Client: A phenylalanine sits on a strand of my target, an acyl-CoA thioesterase from Amycolatopsis, and a 76-residue minibinder is modelled against the site around it.

Target sequence: MPEPFVRNIPTRWTDFDANRHANNAVYLTYLEHLRDSFFIQAGIRRDSTVLASANLTFITAIPLDVTEVRGSLACVRVGRSSITTTEILAADGAPAMEATSVSVYVDEHGRPAPVPDHVRRQLDAYRIPVSTGEEHL

Starting binder: SRPRRLLAVVEVQFEASPDPAKRREEIEDVIKRIIAKQLPDPAAGRQLVTIRVRSLAPANGYVLLTVFIEIDEEEQ

Predicted starting complex, target first:
Amino acid sequence: MPEPFVRNIPTRWTDFDANRHANNAVYLTYLEHLRDSFFIQAGIRRDSTVLASANLTFITAIPLDVTEVRGSLACVRVGRSSITTTEILAADGAPAMEATSVSVYVDEHGRPAPVPDHVRRQLDAYRIPVSTGEEHL
Amino acid sequence: SRPRRLLAVVEVQFEASPDPAKRREEIEDVIKRIIAKQLPDPAAGRQLVTIRVRSLAPANGYVLLTVFIEIDEEEQ
Repeated sequence: MPEPFVRNIPTRWTDFDANRHANNAVYLTYLEHLRDSFFIQAGIRRDSTVLASANLTFITAIPLDVTEVRGSLACVRVGRSSITTTEILAADGAPAMEATSVSVYVDEHGRPAPVPDHVRRQLDAYRIPVSTGEEHL
Repeated sequence: SRPRRLLAVVEVQFEASPDPAKRREEIEDVIKRIIAKQLPDPAAGRQLVTIRVRSLAPANGYVLLTVFIEIDEEEQ
């Protein structure tokens, strides 16, 4: 049975601006932390992926009194060179951001490379059951 | 799908580390800086943003990075 990847990400006082909320750049930093932790847990070196695209839904602000953000991530698809994940950042038990990210597996020169079979097998442990795109037509 | 507005296309060229780990960090940091400058305040309500990134690493250690940022328009 696949299970989601979960991490608690501590906030820092520098995450918050004069408006008493985490600034917009910090959401990206939390997402990066979540993805990097996932890739490391799945046996992927940190320098073997780069972000190619993301769909981001900014749902609500993260107030300055929040001391940790709960990140959850699921792997939706593993293509030839790409890894598609969905992410949720939650504050005070409510979603603050949802994302769909596409990362590309890269060689030592930063060029796209096929996801190795052993990495693909490790990623399968985190894959959620999803309908194919055809069912959404 | 919802109507989209192109918020920005930002192209940056920079000399990056020959070390793969440092180069990756440099690219990711530039992407985050570009995106942060284009995004509205998170307290402004629900917003849907699409980001696409293209990077080309010439053999001479330069990176050409293009970031496309679109926002989905919400009807009032």

How do they fit together?

Consultant: Every structure and outcome here is a computed prediction, with no experiment behind it. That phenylalanine is target F58, and binder L39 and V49 rest against it. The binder's second strand pairs with the target through backbone hydrogen bonds, from binder Q47, V49, I51 and V53 to target F58, L56, A54 and A52, respectively. Its first helix covers target L28 and forms salt bridges to target E32, D36 and R46.

Client: What does R4G do, in the binder's first strand?

Consultant: The prediction is essentially unchanged. Neither arginine nor glycine makes lasting contact with the target there, which probably explains the indifference. The starting design stays.

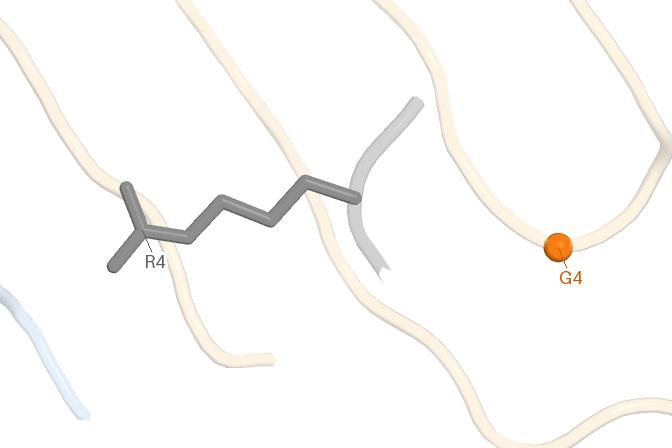
R4G, with the old binder overlaid on the new pose and no target residue near enough to draw; close-ups show old side chains in gray, new ones in orange and target residues in blue. In every panel, a dashed line is a polar contact in that particular model; the discussion ignores those that don't recur across predictions.

Client: And E25D in the first helix, with A43S in the following loop?

Consultant: This mutant comes out level and is not kept. Aspartate is shorter than glutamate but preserves the charge and the salt bridge to target R46. Serine only grazes target H21, where alanine was packed, while binder D41 gains a hydrogen bond to target N19.

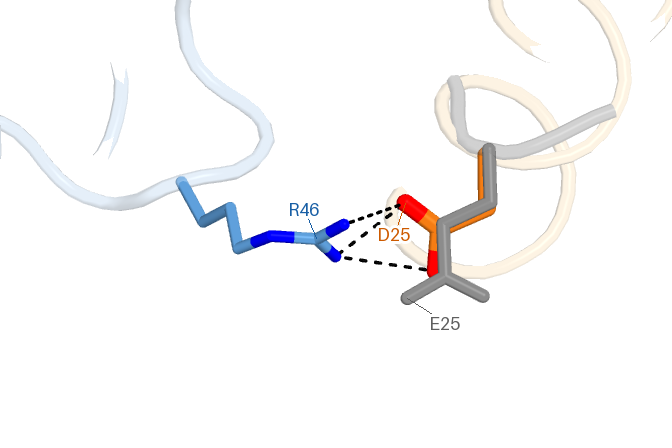
E25D with target R46.

Client: What about R24K in the helix and R46E in the binder's second strand?

Consultant: The calculation has no real preference, so neither is adopted. Binder R24 had a salt bridge to target D36 and hydrogen bonds to the backbone of target R46 and T49, and binder R46 lay against target T57. Neither replacement holds a steady contact. The binder also sits differently, so the tie does not show that those arginines are dispensable in the original pose.

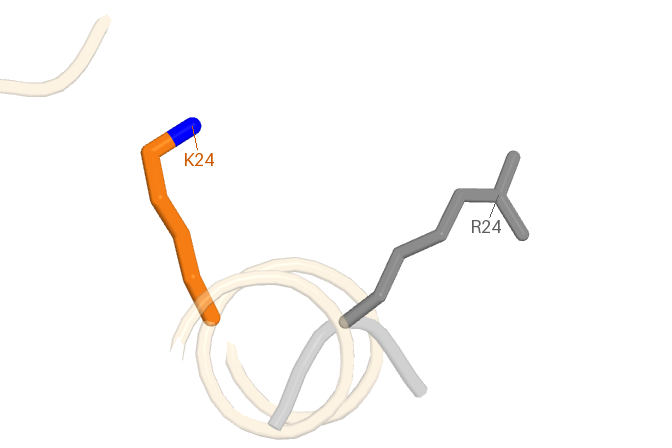
R24K, with the old binder overlaid on the new pose and no target residue in range.

Client: How does I51L fare, in the second strand?

Consultant: It is expected to be a stronger binder and becomes the best design so far. Leucine keeps the backbone bond to target A54 but loses isoleucine's packing against target L56. The gains appear in the binder's loop: P40 makes a backbone hydrogen bond to target N24, and D41 engages target N19 and H21. Moving the side chain's branch point may let the binder settle a little differently.

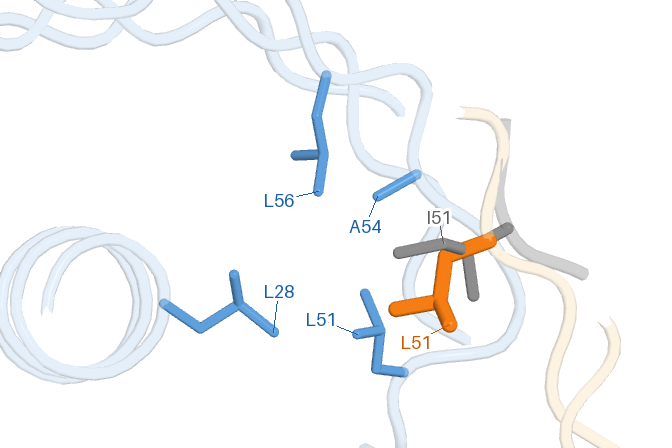
I51L with target L28, L51, A54 and L56.

Client: Suppose that position changes again, L51F, alongside R24E in the helix.

Consultant: The pair comes out behind in the prediction, so binder R24 and L51 stay. Phenylalanine reaches target L51, S53, A54 and L56, but the charge reversal removes the salt bridge to target D36, and the binder's loop loses its packing against target H21. An acid near an acidic patch is a plausible cause, though neither edit is seen alone.

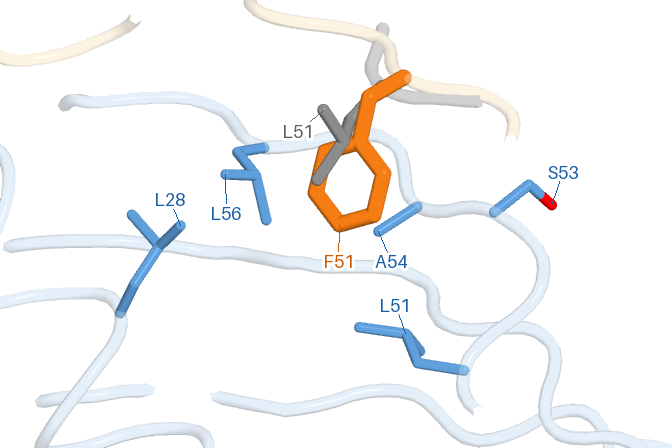
L51F with target L28, L51, S53, A54 and L56.

Client: What happens with E28M, in the helix?

Consultant: The predicted effect is positive, and E28M is carried forward. The binder's glutamate sat against target E32, putting negative charges together. Methionine keeps that packing without the charge and also reaches target L51, while binder R24 gains a salt bridge to target E32. Relief of repulsion is a likely explanation, perhaps helped by the added hydrophobic contact.

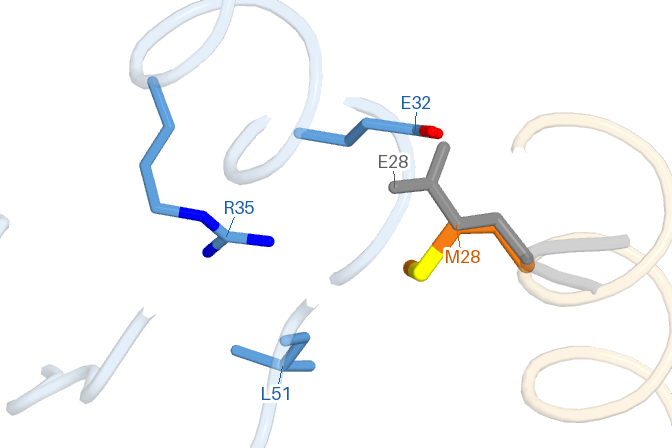
E28M with target E32, R35 and L51.

Client: And I35V, further along the helix?

Consultant: It makes no clear difference, and isoleucine stays. Valine, one carbon smaller, loses touch with target N24 but still meets target L28, suggesting that this hydrophobic contact is enough.

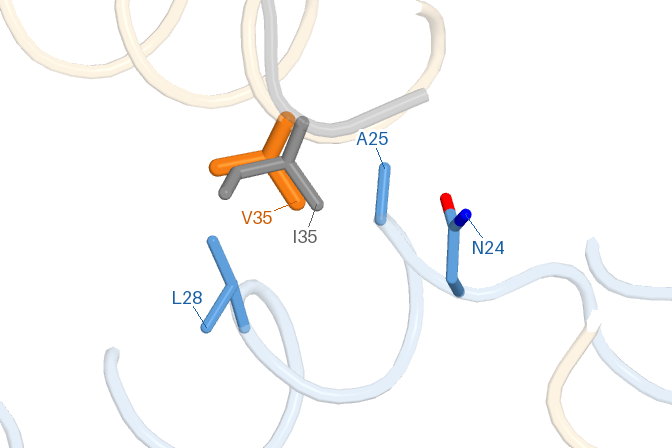
I35V with target N24, A25 and L28.

Client: What if the helix takes a positive charge through M28R?

Consultant: The mutant ties with the best design so far, so methionine remains. Arginine still lies against target E32 and adds a salt bridge to target D36, but it gives up target L51 and approaches the positive target R35 and R46. Binder R24 also loses its bridge to target E32. On a surface of mixed charge, the gains and costs may cancel.

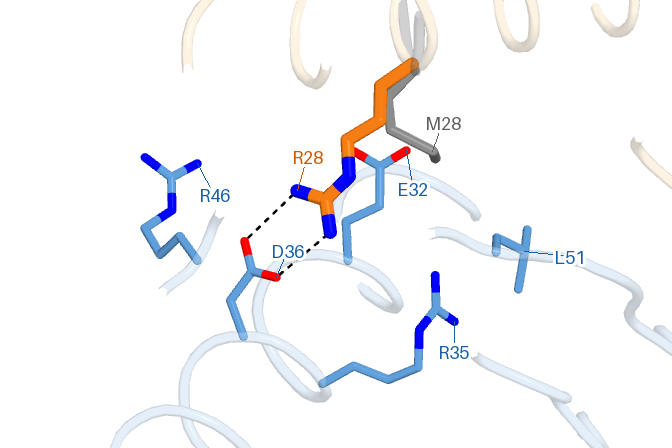
M28R with target E32, R35, D36, R46 and L51.

Client: How about two tyrosines, K32Y in the helix and L48Y in the second strand?

Consultant: Their predicted effect is neutral, and neither is kept. Binder Y32 covers target L28 and T29 as lysine did, with a hydrogen bond and packing replacing the salt bridge to target E32. Binder Y48 rests on target T57, just as leucine did. The rings seem mostly to take over existing jobs.

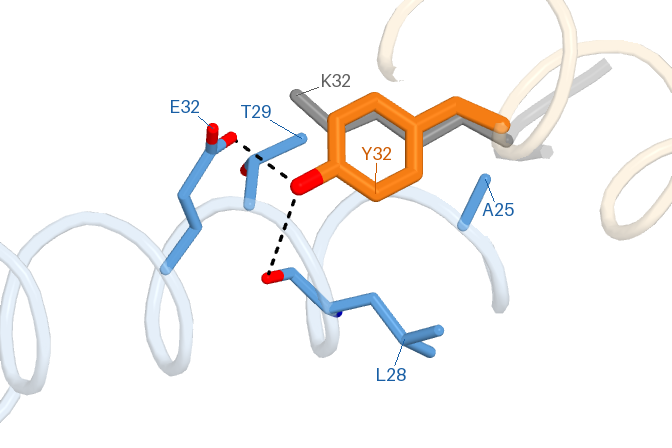
K32Y with target A25, L28, T29 and E32.

Client: What does A43T do in the loop?

Consultant: It is disfavored by the calculation and dropped. Alanine fits against target H21, whereas threonine finds no stable partner, and binder Q47 loses its packing against target F58. Since serine was tolerated in an earlier paired mutant, threonine's branched bulk may be the difficulty.

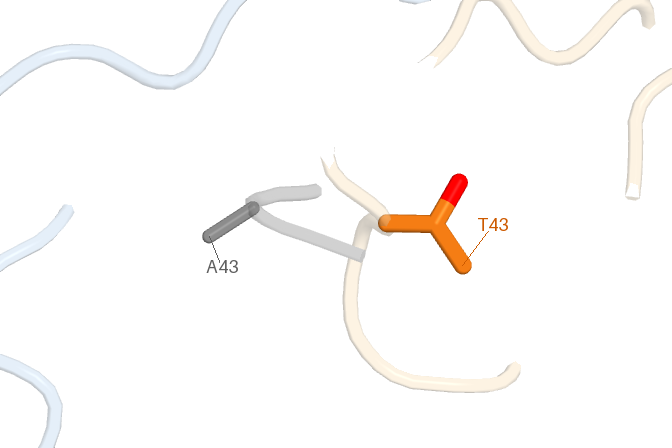
A43T, with the old binder overlaid on the new pose and no target residue close enough to show.

Client: And L39W, in the same loop?

Consultant: That is expected to be a much weaker binder, so leucine stays. Leucine lies against target F58 and makes a backbone hydrogen bond to target N24. Tryptophan loses both and merely brushes N24. Binder I35 and Q47 also lose their packing against target N24 and F58, respectively. The large ring probably cannot fit, and disturbs its neighbours.

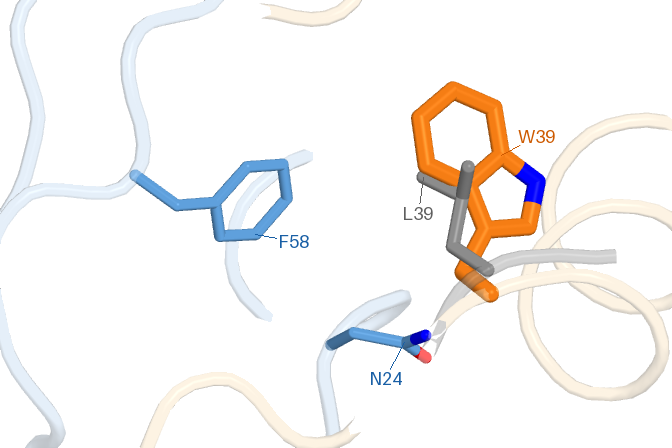
L39W with target N24 and F58.

Client: What about T50N with R52K, both in the second strand?

Consultant: Together they come out far behind in the prediction and are discarded. Binder T50's hydrogen bond to target N55 disappears, as does binder R52's faint contact with target A52 and S53. Packing elsewhere against target L28, L51 and F58 is lost too. Both edits look conservative, and this mutant cannot tell us how they share the blame.

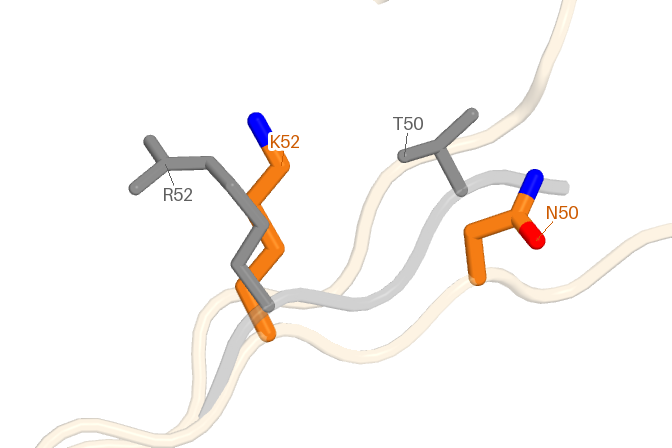
T50N and R52K, with the old binder overlaid on the new pose and no target residue near enough to draw.

Client: How do A44P in the loop and Q47V in the second strand fare?

Consultant: The calculation favors them, and both join the best design so far. Binder position 44 has no steady target contact before or after, and valine keeps glutamine's backbone bond and packing with target F58. Binder K32, L39 and V49 gain packing against target A25, N24 and L56, respectively, although hydrogen bonds to target T49 and N24 go, as does binder M28's contact with target L51. Proline may stiffen the loop, and valine suits a strand, but neither can be credited alone.

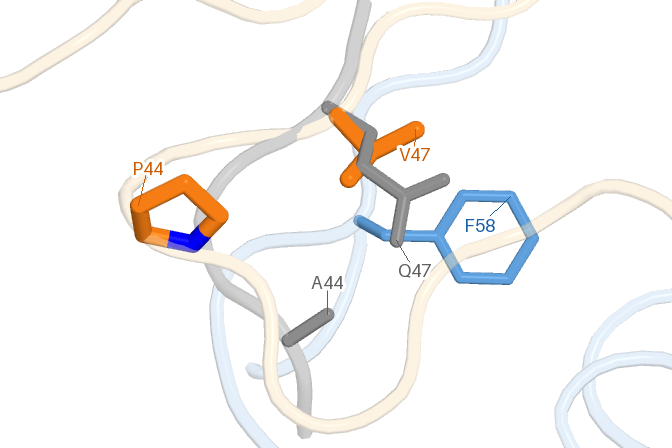
Q47V and A44P with target F58.

Client: What does T50N do by itself?

Consultant: It comes out even, and threonine is retained. Asparagine now makes the hydrogen bond to target N55 that threonine did. That casts suspicion on R52K or the combination for the earlier loss, but the binder has since changed, so the comparison is imperfect.

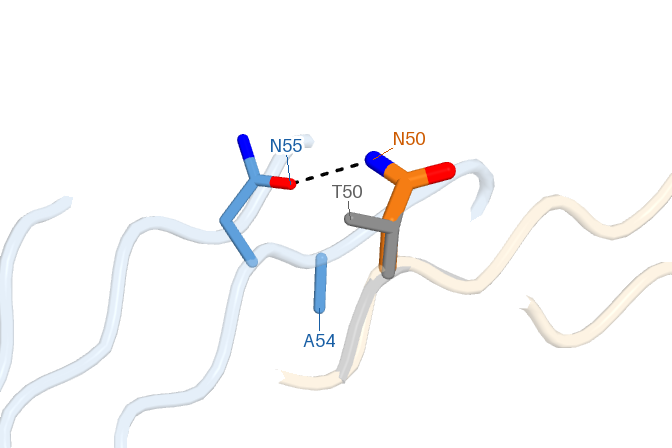
T50N with target A54 and N55.

Client: And P18D, in the loop before the helix?

Consultant: The predicted effect is strongly negative, so proline stays. Neither residue holds on to the target, so direct contacts do not explain it. Elsewhere, binder D19 ends up near the like-charged target D47, binder R24 loses its bridge to target E32, and binder L39 and V49 lose some packing. Proline may help position the start of the helix.

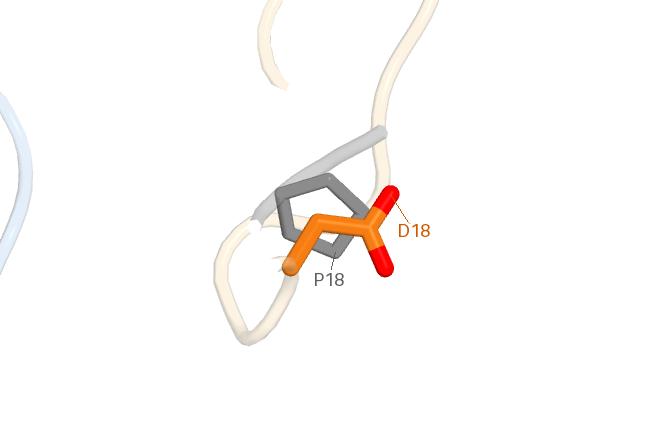
P18D, with no target residue close enough to draw.

Client: What about a larger side chain on the helix, A36I?

Consultant: The calculation neither favors nor disfavors it, and it is left out. Isoleucine packs against target A25, which alanine hardly reaches. There appears to be room, but filling it brings no evident benefit.

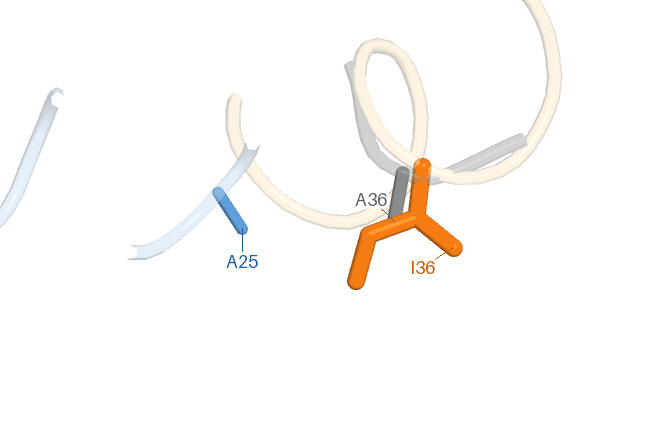
A36I with target A25.

Client: How does M28T compare, also on the helix?

Consultant: It is expected to bind about as well, so methionine is kept. Threonine trades packing against target E32 for a hydrogen bond to it, and binder I31 gains contact with target L28. With methionine, arginine and threonine all comparable, the earlier gain probably came mainly from removing glutamate.

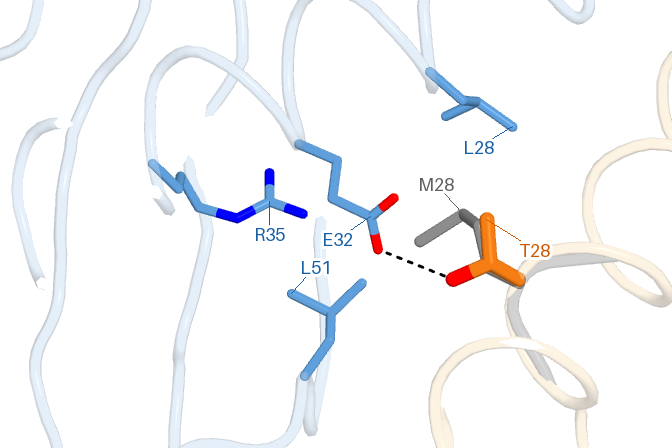
M28T with target L28, E32, R35 and L51.

Client: And I35V in the helix of the current design?

Consultant: Again the prediction hardly moves, and isoleucine stays. This time valine keeps contact with both target N24 and L28, so either branched hydrophobic residue seems adequate.

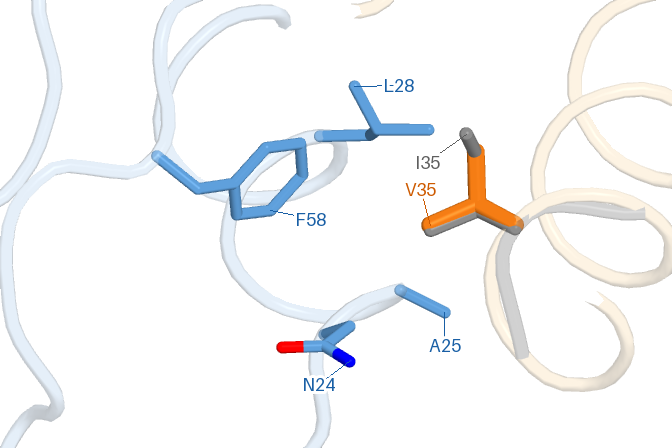
I35V with target N24, A25, L28 and F58.

Client: Which design is best overall?

Consultant: The one carrying E28M, A44P, Q47V and I51L. It comes out far ahead of the start in the prediction, and its interface is modelled with confidence.

Final sequence: SRPRRLLAVVEVQFEASPDPAKRREEIMDVIKRIIAKQLPDPAPGRVLVTLRVRSLAPANGYVLLTVFIEIDEEEQ

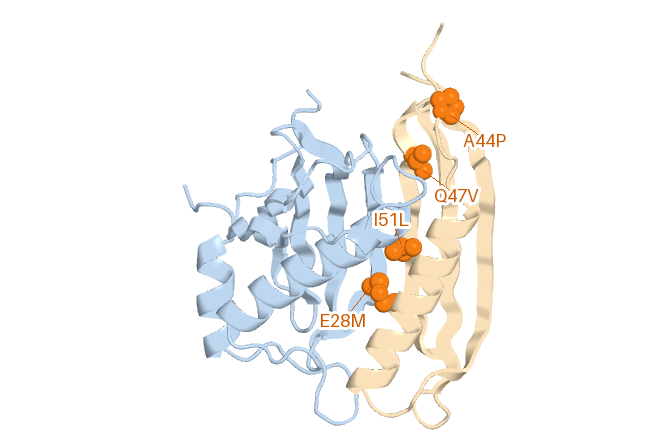
The whole final complex, with the target in pale blue, the binder in pale orange and side chains that differ from the start as orange spheres.

Client: So what does this target want from a binder?

Consultant: The predictions favor a strand whose backbone pairs with target F58, L56, A54 and A52, here through the hydrophobic binder V47, V49, L51 and V53. Between them, threonine or asparagine at binder position 50 can hydrogen-bond to target N55. They also favor moderately sized aliphatic side chains nearby: binder L39 against target F58 and N24, and isoleucine or valine at binder position 35 against target L28.

Along the helix, the favored design matches local charges, with binder R24 facing target E32 and D36, an acid at binder position 25 facing target R46, and a non-acidic residue at binder position 28. Lysine or tyrosine at binder position 32 covers target L28 and T29.

In the binder's loops, the predictions favor keeping P18, leaving position 43 small and avoiding tryptophan at 39. They support A44P with Q47V, and argue against R24E with L51F and T50N with R52K, each judged only as a pair.